The target is a heavy-metal-associated domain-containing protein from a Peptococcaceae bacterium.

Target sequence: MSWYFQNKNQIDSALLIITNMSTKEDFLKIKNEFMSVEGIKDVKYYPSKRIQVLYDNGKITLQHLTMILDKTGYKYVKRACRNCMK

Starting nanobody, numbered sequentially: QVKLQQSGGGLVQPGGSLRLSCAASESISSSYYAGWYRQAPGNQRELVATISRIGNANYADSVKGRFTISRDNAKNTVYLQMNNLEPGDTAVYYCNLLRLRPRPPPPEYWGQGTQVTVSS

The two are predicted to dock like this:
Amino acid sequence: MSWYFQNKNQIDSALLIITNMSTKEDFLKIKNEFMSVEGIKDVKYYPSKRIQVLYDNGKITLQHLTMILDKTGYKYVKRACRNCMK
Amino acid sequence: QVKLQQSGGGLVQPGGSLRLSCAASESISSSYYAGWYRQAPGNQRELVATISRIGNANYADSVKGRFTISRDNAKNTVYLQMNNLEPGDTAVYYCNLLRLRPRPPPPEYWGQGTQVTVSS
Repeated sequence: MSWYFQNKNQIDSALLIITNMSTKEDFLKIKNEFMSVEGIKDVKYYPSKRIQVLYDNGKITLQHLTMILDKTGYKYVKRACRNCMK
Repeated sequence: QVKLQQSGGGLVQPGGSLRLSCAASESISSSYYAGWYRQAPGNQRELVATISRIGNANYADSVKGRFTISRDNAKNTVYLQMNNLEPGDTAVYYCNLLRLRPRPPPPEYWGQGTQVTVSS
């Protein structure tokens, strides 16, 4: 098994504005959904309806994140940021 | 690869109930999001209900409290229980599976559609 060579890709992040996330319960629902997905490492809350999703870009793409949100009924305006972890 | 066979539906009076079924040709495990969509004539297809890989259900506002999505993994079947039906629920209903896996694009499968008509 050569997983070392398959997983040299970076941990990427995406900053998403979730326009209908209005409560802490909304955030927890979104976080629970993402954290169930292999390759998603963390989901962080930021003020003004923002979340940051940290993911392994060898397993997960930004398109996967948006498809998951589409299935959960949350609306978003996406911004991708590879170095948003500063 | 996955074939979805829908059943149920039909004509019902306002206030009535229907149960839609969507049988998959292979195991629908915790790797799949499942959902129901509907399309009335002249409208775009809209989300009705989804059930996530971990069992969380989500509903369009127009059906909350009246519709219930569920799945039976042993029967490879997704259900939509529709109660207190209204004429505005008249549409063709489609079941949908999304298999989430690392390789994009994730496979998405659609049923053939079943007509639901709510009329007196």

All structures and binding effects here are model predictions, and experiments might show something different.

The first candidate carries L98K, in the binder's CDR3, where leucine packs against the target's M67 and K71. As for this change, the binder is predicted to end up binding far worse. No reliable pose emerges. Lysine probably spoils a nonpolar contact while bringing a second positive charge close to K71.

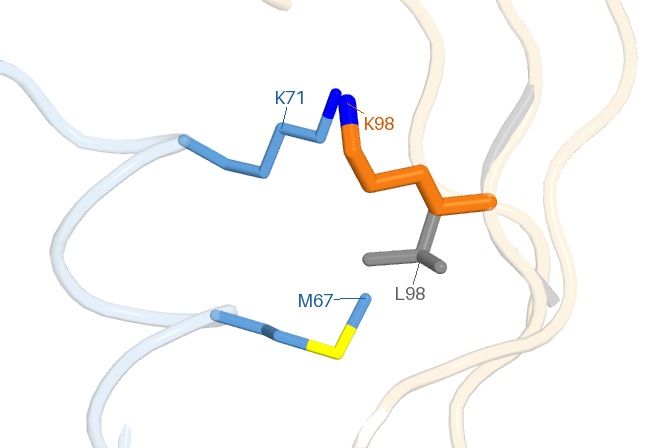
L98K laid onto the earlier pose beside the target's M67 and K71, with the old side chain gray, the new one orange and target residues blue. These views use one predicted model apiece and draw its polar contacts as dashes; only those that persist from model to model count as bonds in the text.

Next comes R103G/P104Y, also in CDR3. R103 has no lasting contact, while P104 rests on the target's H64. Following these changes, predicted binding is enhanced, and the pair joins the running best. Neither new residue touches the target steadily, and the binder's R53 loses a hydrogen bond to S36. In CDR1, however, Y32 now packs on the target's V37 and bonds to the E38 backbone, and Y33 bonds to the target's E33. The benefit may come from a reseating of the loops.

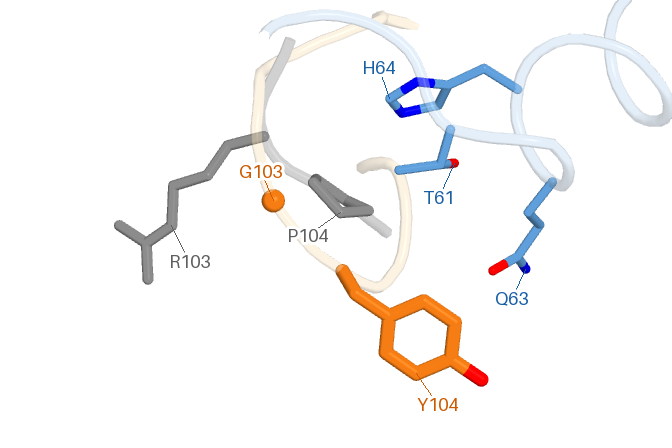
R103G/P104Y near the target's T61, Q63 and H64.

Y32F removes the hydroxyl from the CDR1 tyrosine that meets the target's V37 and E38. With this change, modelled binding weakens. Phenylalanine keeps neither contact, and the binder's Y33 leaves the target's T72. The hydroxyl plausibly holds the ring in place.

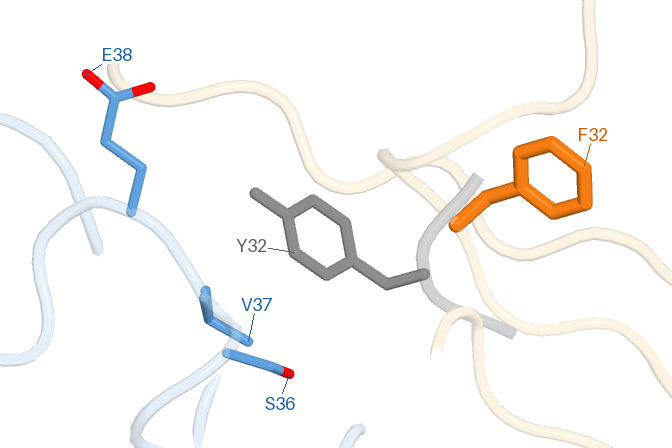
Y32F with the target's S36, V37 and E38.

In CDR2, I54V shortens a side chain lying against the target's N32 and E33. Edited this way, the binder is expected to bind less strongly. Valine touches S36 instead, while the binder's Y32, Y33 and E108 lose contacts with E38, T72 and M67, respectively. Isoleucine seems the better fit against this stretch of helix.

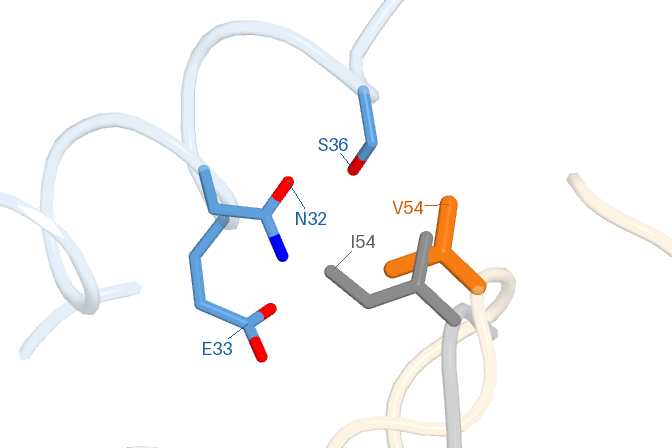
I54V with the target's N32, E33 and S36.

R101A trims a CDR3 arginine that only grazes the target's K59 and H64. The variant's computed affinity is lower than that of the running best. Alanine still brushes H64, but the same three outlying contacts disappear as with I54V. Arginine may support the loop's shape, since its direct contacts hardly explain the loss.

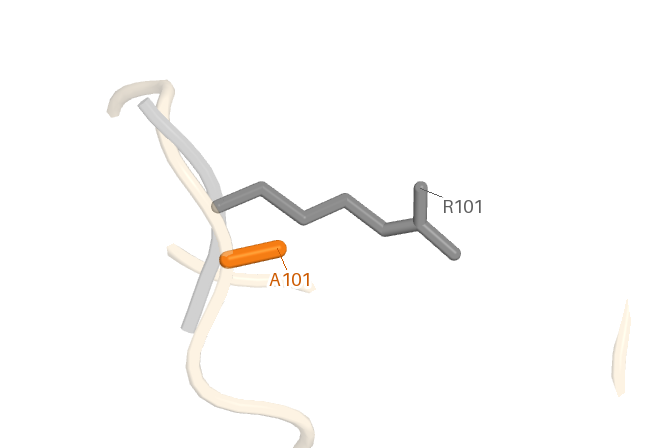
R101A, with no target residue near enough to be drawn.

L100M/G103L alters two CDR3 positions: L100 sits on the target's V37 and H64, and G103 has no stable partner. As for this pair, the binder ends up with far worse predicted binding. Methionine keeps both contacts and adds I68, L103 skims G58, K59 and H64, and the binder's R53 regains its bond to S36. Yet Y32 lets go of the target and Y33 leaves I68. Either change could be displacing CDR1.

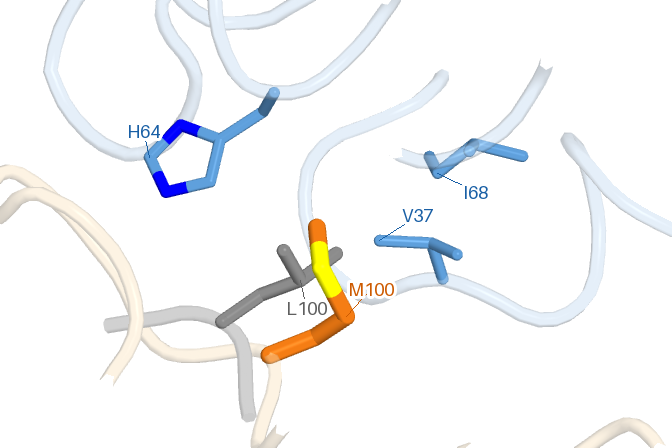
L100M with the target's V37, H64 and I68.

Y104W/E108R enlarges a CDR3 ring that has no steady contact and reverses the charge of E108, which packs on the target's M67 and forms a salt bridge with K71. Following these changes, computed binding is greatly reduced. The complex has no dependable pose. Repulsion between arginine and K71 is a natural suspect, though tryptophan may contribute.

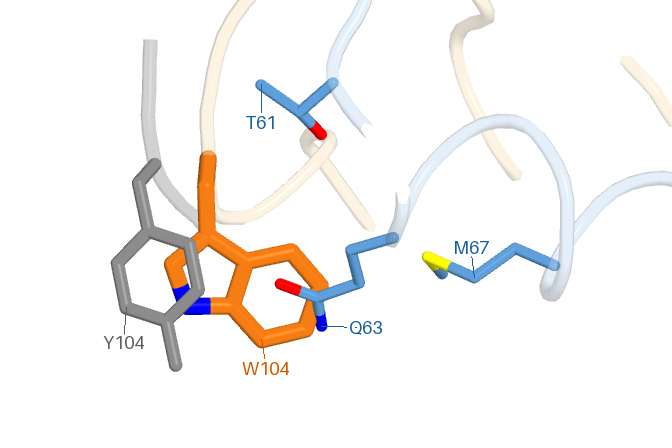
Y104W laid onto the earlier pose, near the target's T61, Q63 and M67.

L100K/P106T makes two CDR3 residues polar. L100 covers the target's V37 and H64, and P106 lies on Q63, H64 and M67. With these changes, predicted binding weakens. The binder adopts a different pose, where K100 forms a salt bridge with the target's D12 and packs on L62, and T106 just reaches L62 and R82. The original site probably prefers nonpolar partners at one or both positions.

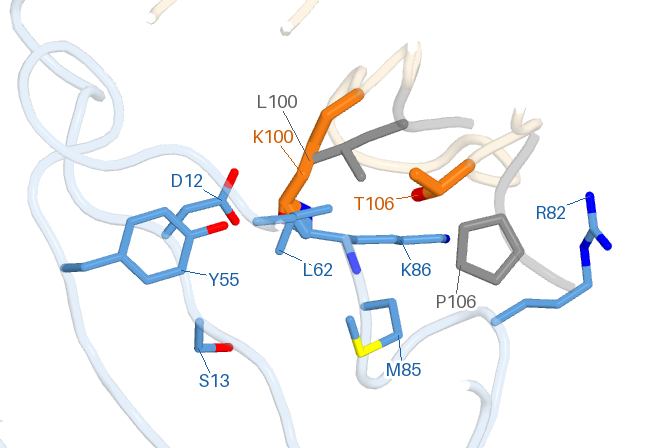
L100K/P106T with the old binder laid onto the new pose, among target residues including D12, L62 and R82.

N58Y puts an aromatic ring in CDR2, where asparagine touches the target's T72. If edited this way, the binder is expected to bind more strongly, so Y58 is carried forward. Tyrosine retains T72 and both packs on and hydrogen-bonds to the target's E33, a double role that likely explains the gain. Elsewhere the binder's R53 recovers its bond to S36, P102 meets E38, and G103 pairs backbone to backbone with K59, although Y32 loses its contacts and Y33 leaves T72.

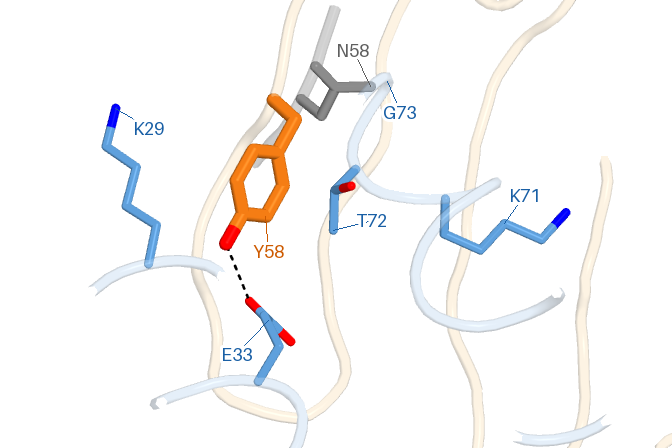
N58Y with the target's K29, E33, K71, T72 and G73.

P102I replaces a CDR3 proline resting on the target's E38, K59 and I60. The variant's modelled affinity is about the same as that of the running best, which keeps proline. Isoleucine touches only K59, the binder's Y33 loses its bond to E33, and L100 leaves I68. These contacts appear to be dispensable here.

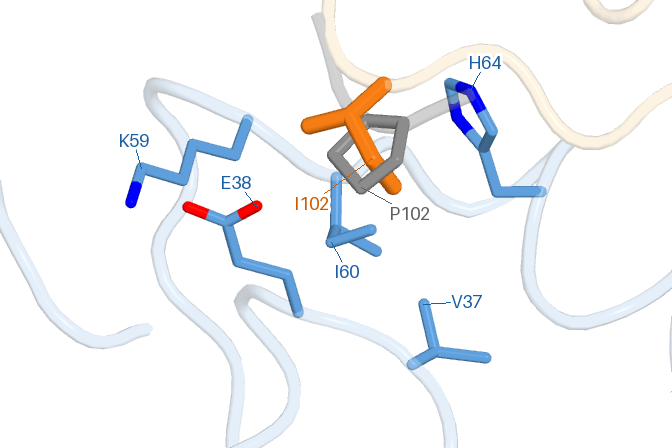
P102I with the target's V37, E38, K59, I60 and H64.

R53L/Y58N changes two CDR2 hydrogen-bonding residues: R53 bonds to the target's S36, and Y58 engages E33 and T72. As for this candidate, it is predicted to bind far worse. Leucine finds no lasting partner, while asparagine keeps T72 and bonds to K29 instead of E33. Undoing the helpful tyrosine probably accounts for part of the drop, and losing arginine may add to it.

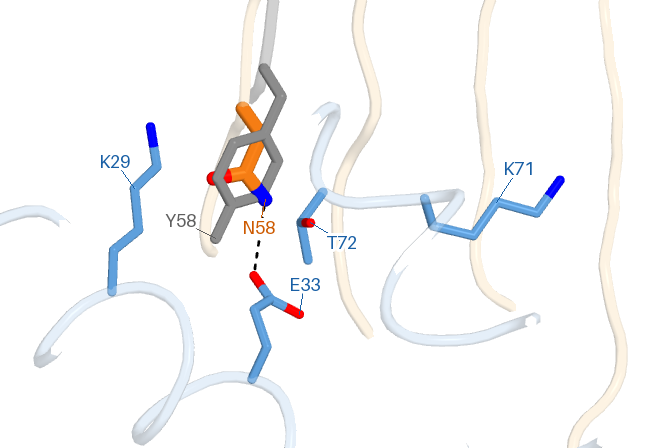
Y58N with the target's K29, E33, K71 and T72.

R53G/L98I removes the side chain that bonds to the target's S36 and reshapes the one packed on M67 and K71. Following these changes, modelled binding is sharply reduced. Glycine makes no steady contact, I98 keeps both partners, and the binder's I54 gains a contact with S36. Both candidates lacking R53 fare badly, which suggests that it matters, but neither tests it alone.

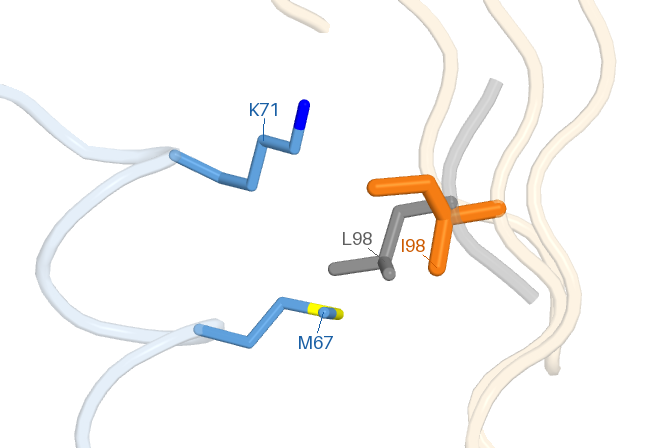
L98I with the target's M67 and K71.

I54Y places a large ring where the binder's isoleucine meets the target's N32 and E33. With this change, computed binding weakens greatly. Tyrosine moves to S36, packing on it and bonding to its backbone, while the binder's N56 loses its bond to E33. As both smaller valine and larger tyrosine abandon N32 and E33, the position seems to demand a particular size and shape.

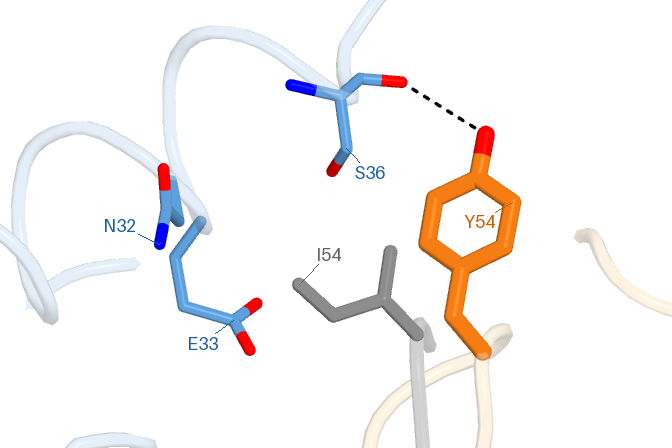
I54Y with the target's N32, E33 and S36.

S52K/G103Y enlarges two small residues. S52 in CDR2 hydrogen-bonds to the target's E33, and G103 in CDR3 pairs with the K59 backbone. So edited, the binder is expected to bind much less strongly. No trustworthy pose is found. Although lysine would complement the charge of E33, there may be too little room for it, or for the tyrosine.

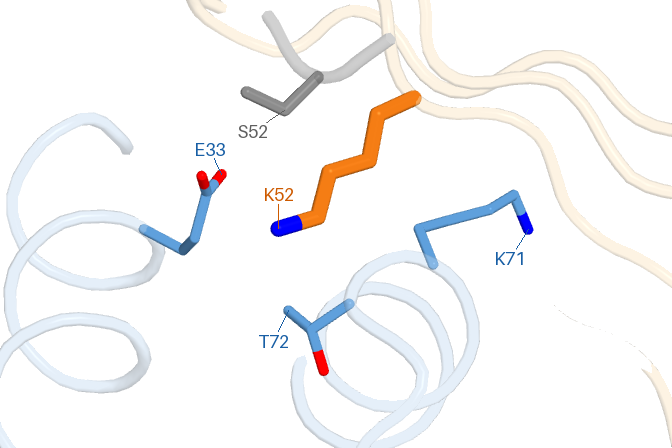
S52K with the target's E33, K71 and T72.

Y58T/N96W replaces the CDR2 ring on the target's E33 and T72, along with a CDR3 asparagine that hydrogen-bonds to K71. The variant's predicted affinity is far lower than that of the running best. Its placement on the target is uncertain. Threonine is probably too short to stand in for tyrosine, and tryptophan could crowd K71; their effects cannot be separated.

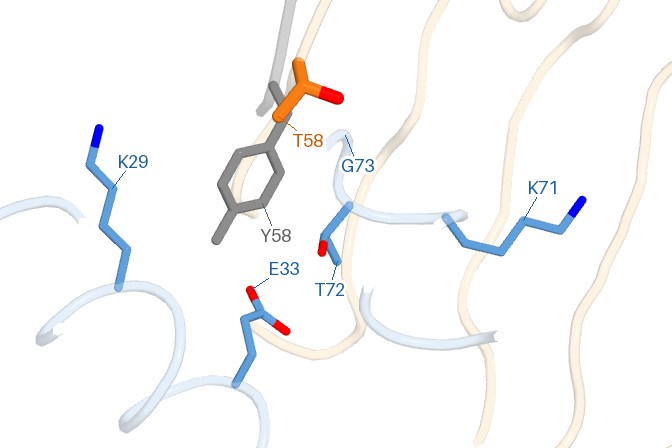
Y58T with the target's K29, E33, K71, T72 and G73.

P102E introduces a negative charge where the binder's proline touches the target's E38, K59 and I60. As for this change, the binder ends up with about the same predicted binding, and proline stays. Glutamate packs on K59 but lies near the like-charged E38, and the binder's R53 loses its bond to S36. Exposure to solvent may soften the repulsion.

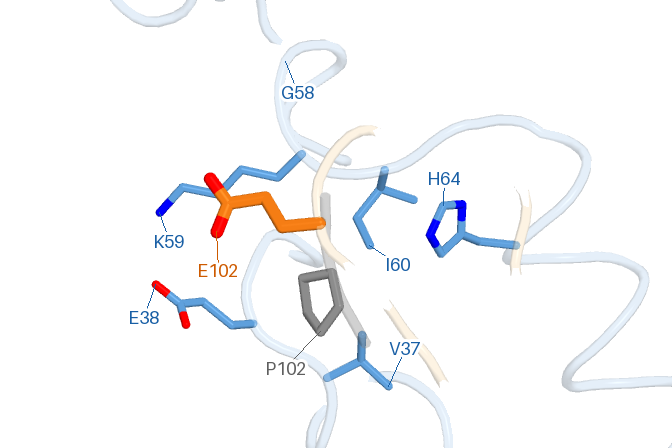
P102E among target residues including E38, K59 and I60.

P102V tries a small branched side chain against the same three target residues. Following this change, computed binding is essentially unaltered, and the running best stands. Valine retains only K59, and the binder's Y33 loses its bond to E33. Three substitutions with similar results suggest that little depends on this side chain.

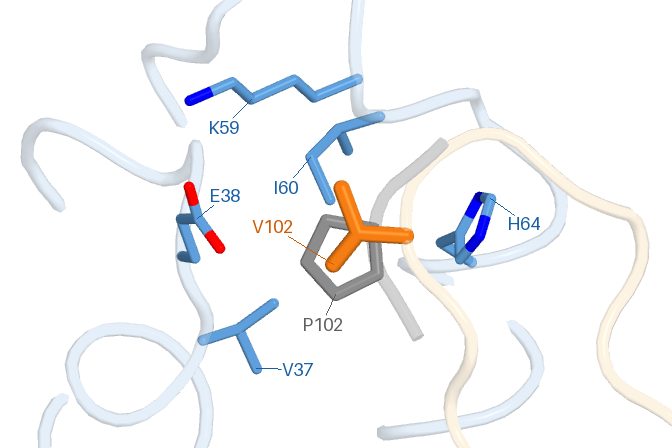
P102V with the target's V37, E38, K59, I60 and H64.

S52V/Y104F removes two hydroxyls. The binder's S52 bonds to the target's E33, while Y104 now bonds to H64 through its own backbone. With these changes, predicted binding weakens drastically. No convincing pose remains. Phenylalanine could in principle keep a backbone bond, whereas valine cannot replace serine's hydroxyl, so S52V is the likelier cause, though it is not tested alone.

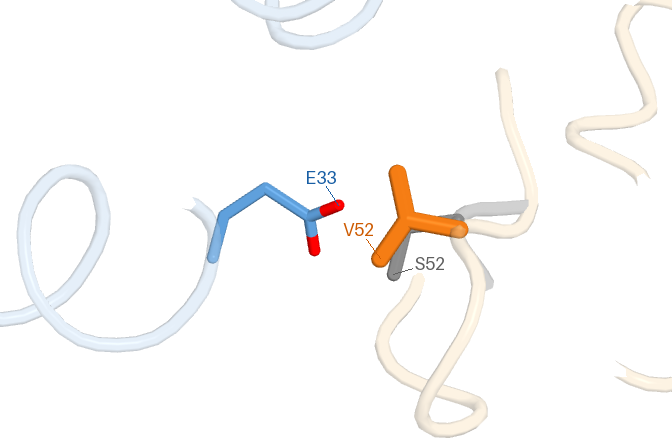
S52V beside the target's E33.

N56G/A57L alters neighbors in CDR2. N56 hydrogen-bonds to the target's E33, and A57 has no steady contact. If given these changes, the binder is expected to bind more strongly, and both are kept. Glycine only brushes E33 and leucine has no lasting partner, so the contacts do not explain the gain. A more favorable loop conformation is one possibility.

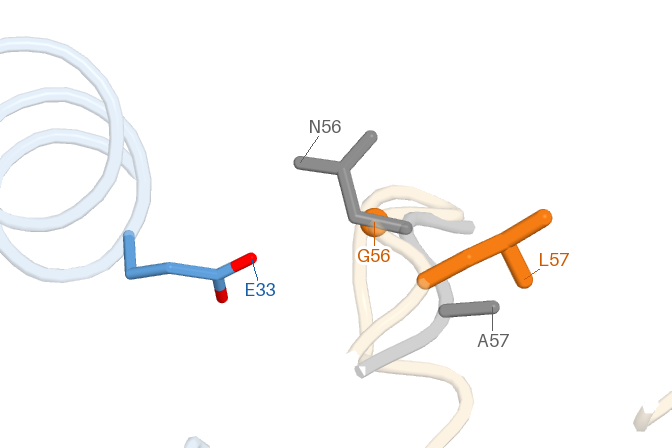
N56G/A57L near the target's E33.

The best design overall is this last candidate, which carries N56G/A57L/N58Y/R103G/P104Y. It has a confidently modelled interface and is predicted to bind far better than the starting nanobody.

Final sequence: QVKLQQSGGGLVQPGGSLRLSCAASESISSSYYAGWYRQAPGNQRELVATISRIGGLYYADSVKGRFTISRDNAKNTVYLQMNNLEPGDTAVYYCNLLRLRPGYPPPEYWGQGTQVTVSS

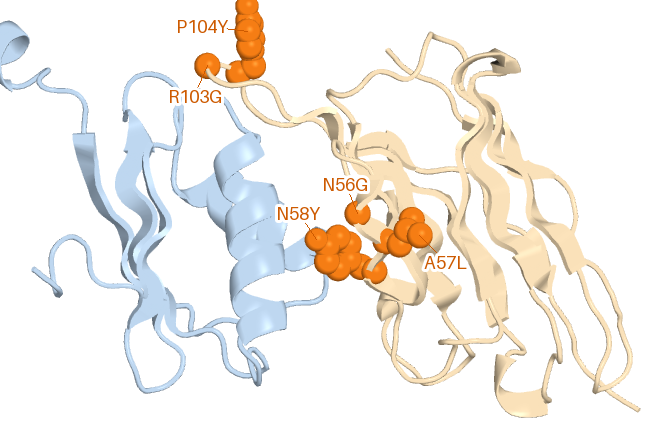
The whole final complex, with the target pale blue, the binder pale orange and the side chains that differ from the start as orange spheres.

The predictions favor a binder that surrounds two charged residues on the target's helices. The target's K71 takes hydrogen bonds from the binder's Y37, T50 and N96 and a salt bridge from E108, with Y33 and L98 packed against it. The target's E33 takes hydrogen bonds from the binder's Y33, S52 and Y58. Tyrosine at 58, which also covers the target's T72 and Y74, is the one improvement traced to a single change. Nearby, the models favor isoleucine at 54 and, less certainly, a small hydroxyl-bearing residue at 52 and arginine at 53.

In CDR3, the favored arrangement puts nonpolar L98, L100 and P106 over the target's V37, H64, M67 and I68, while the backbone of residues 101, 103 and 104 bonds to H64 and K59. Arginine is preferred to alanine at 101, whereas 102 accepts varied side chains. The pairs G56/L57 and G103/Y104 appear to help indirectly.

The predictions argue against lysine at 98 and against valine or tyrosine at 54. Evidence from paired changes also cautions against a positive charge at 100 or 108, bulk at 52, 96 or 103, and giving up R53.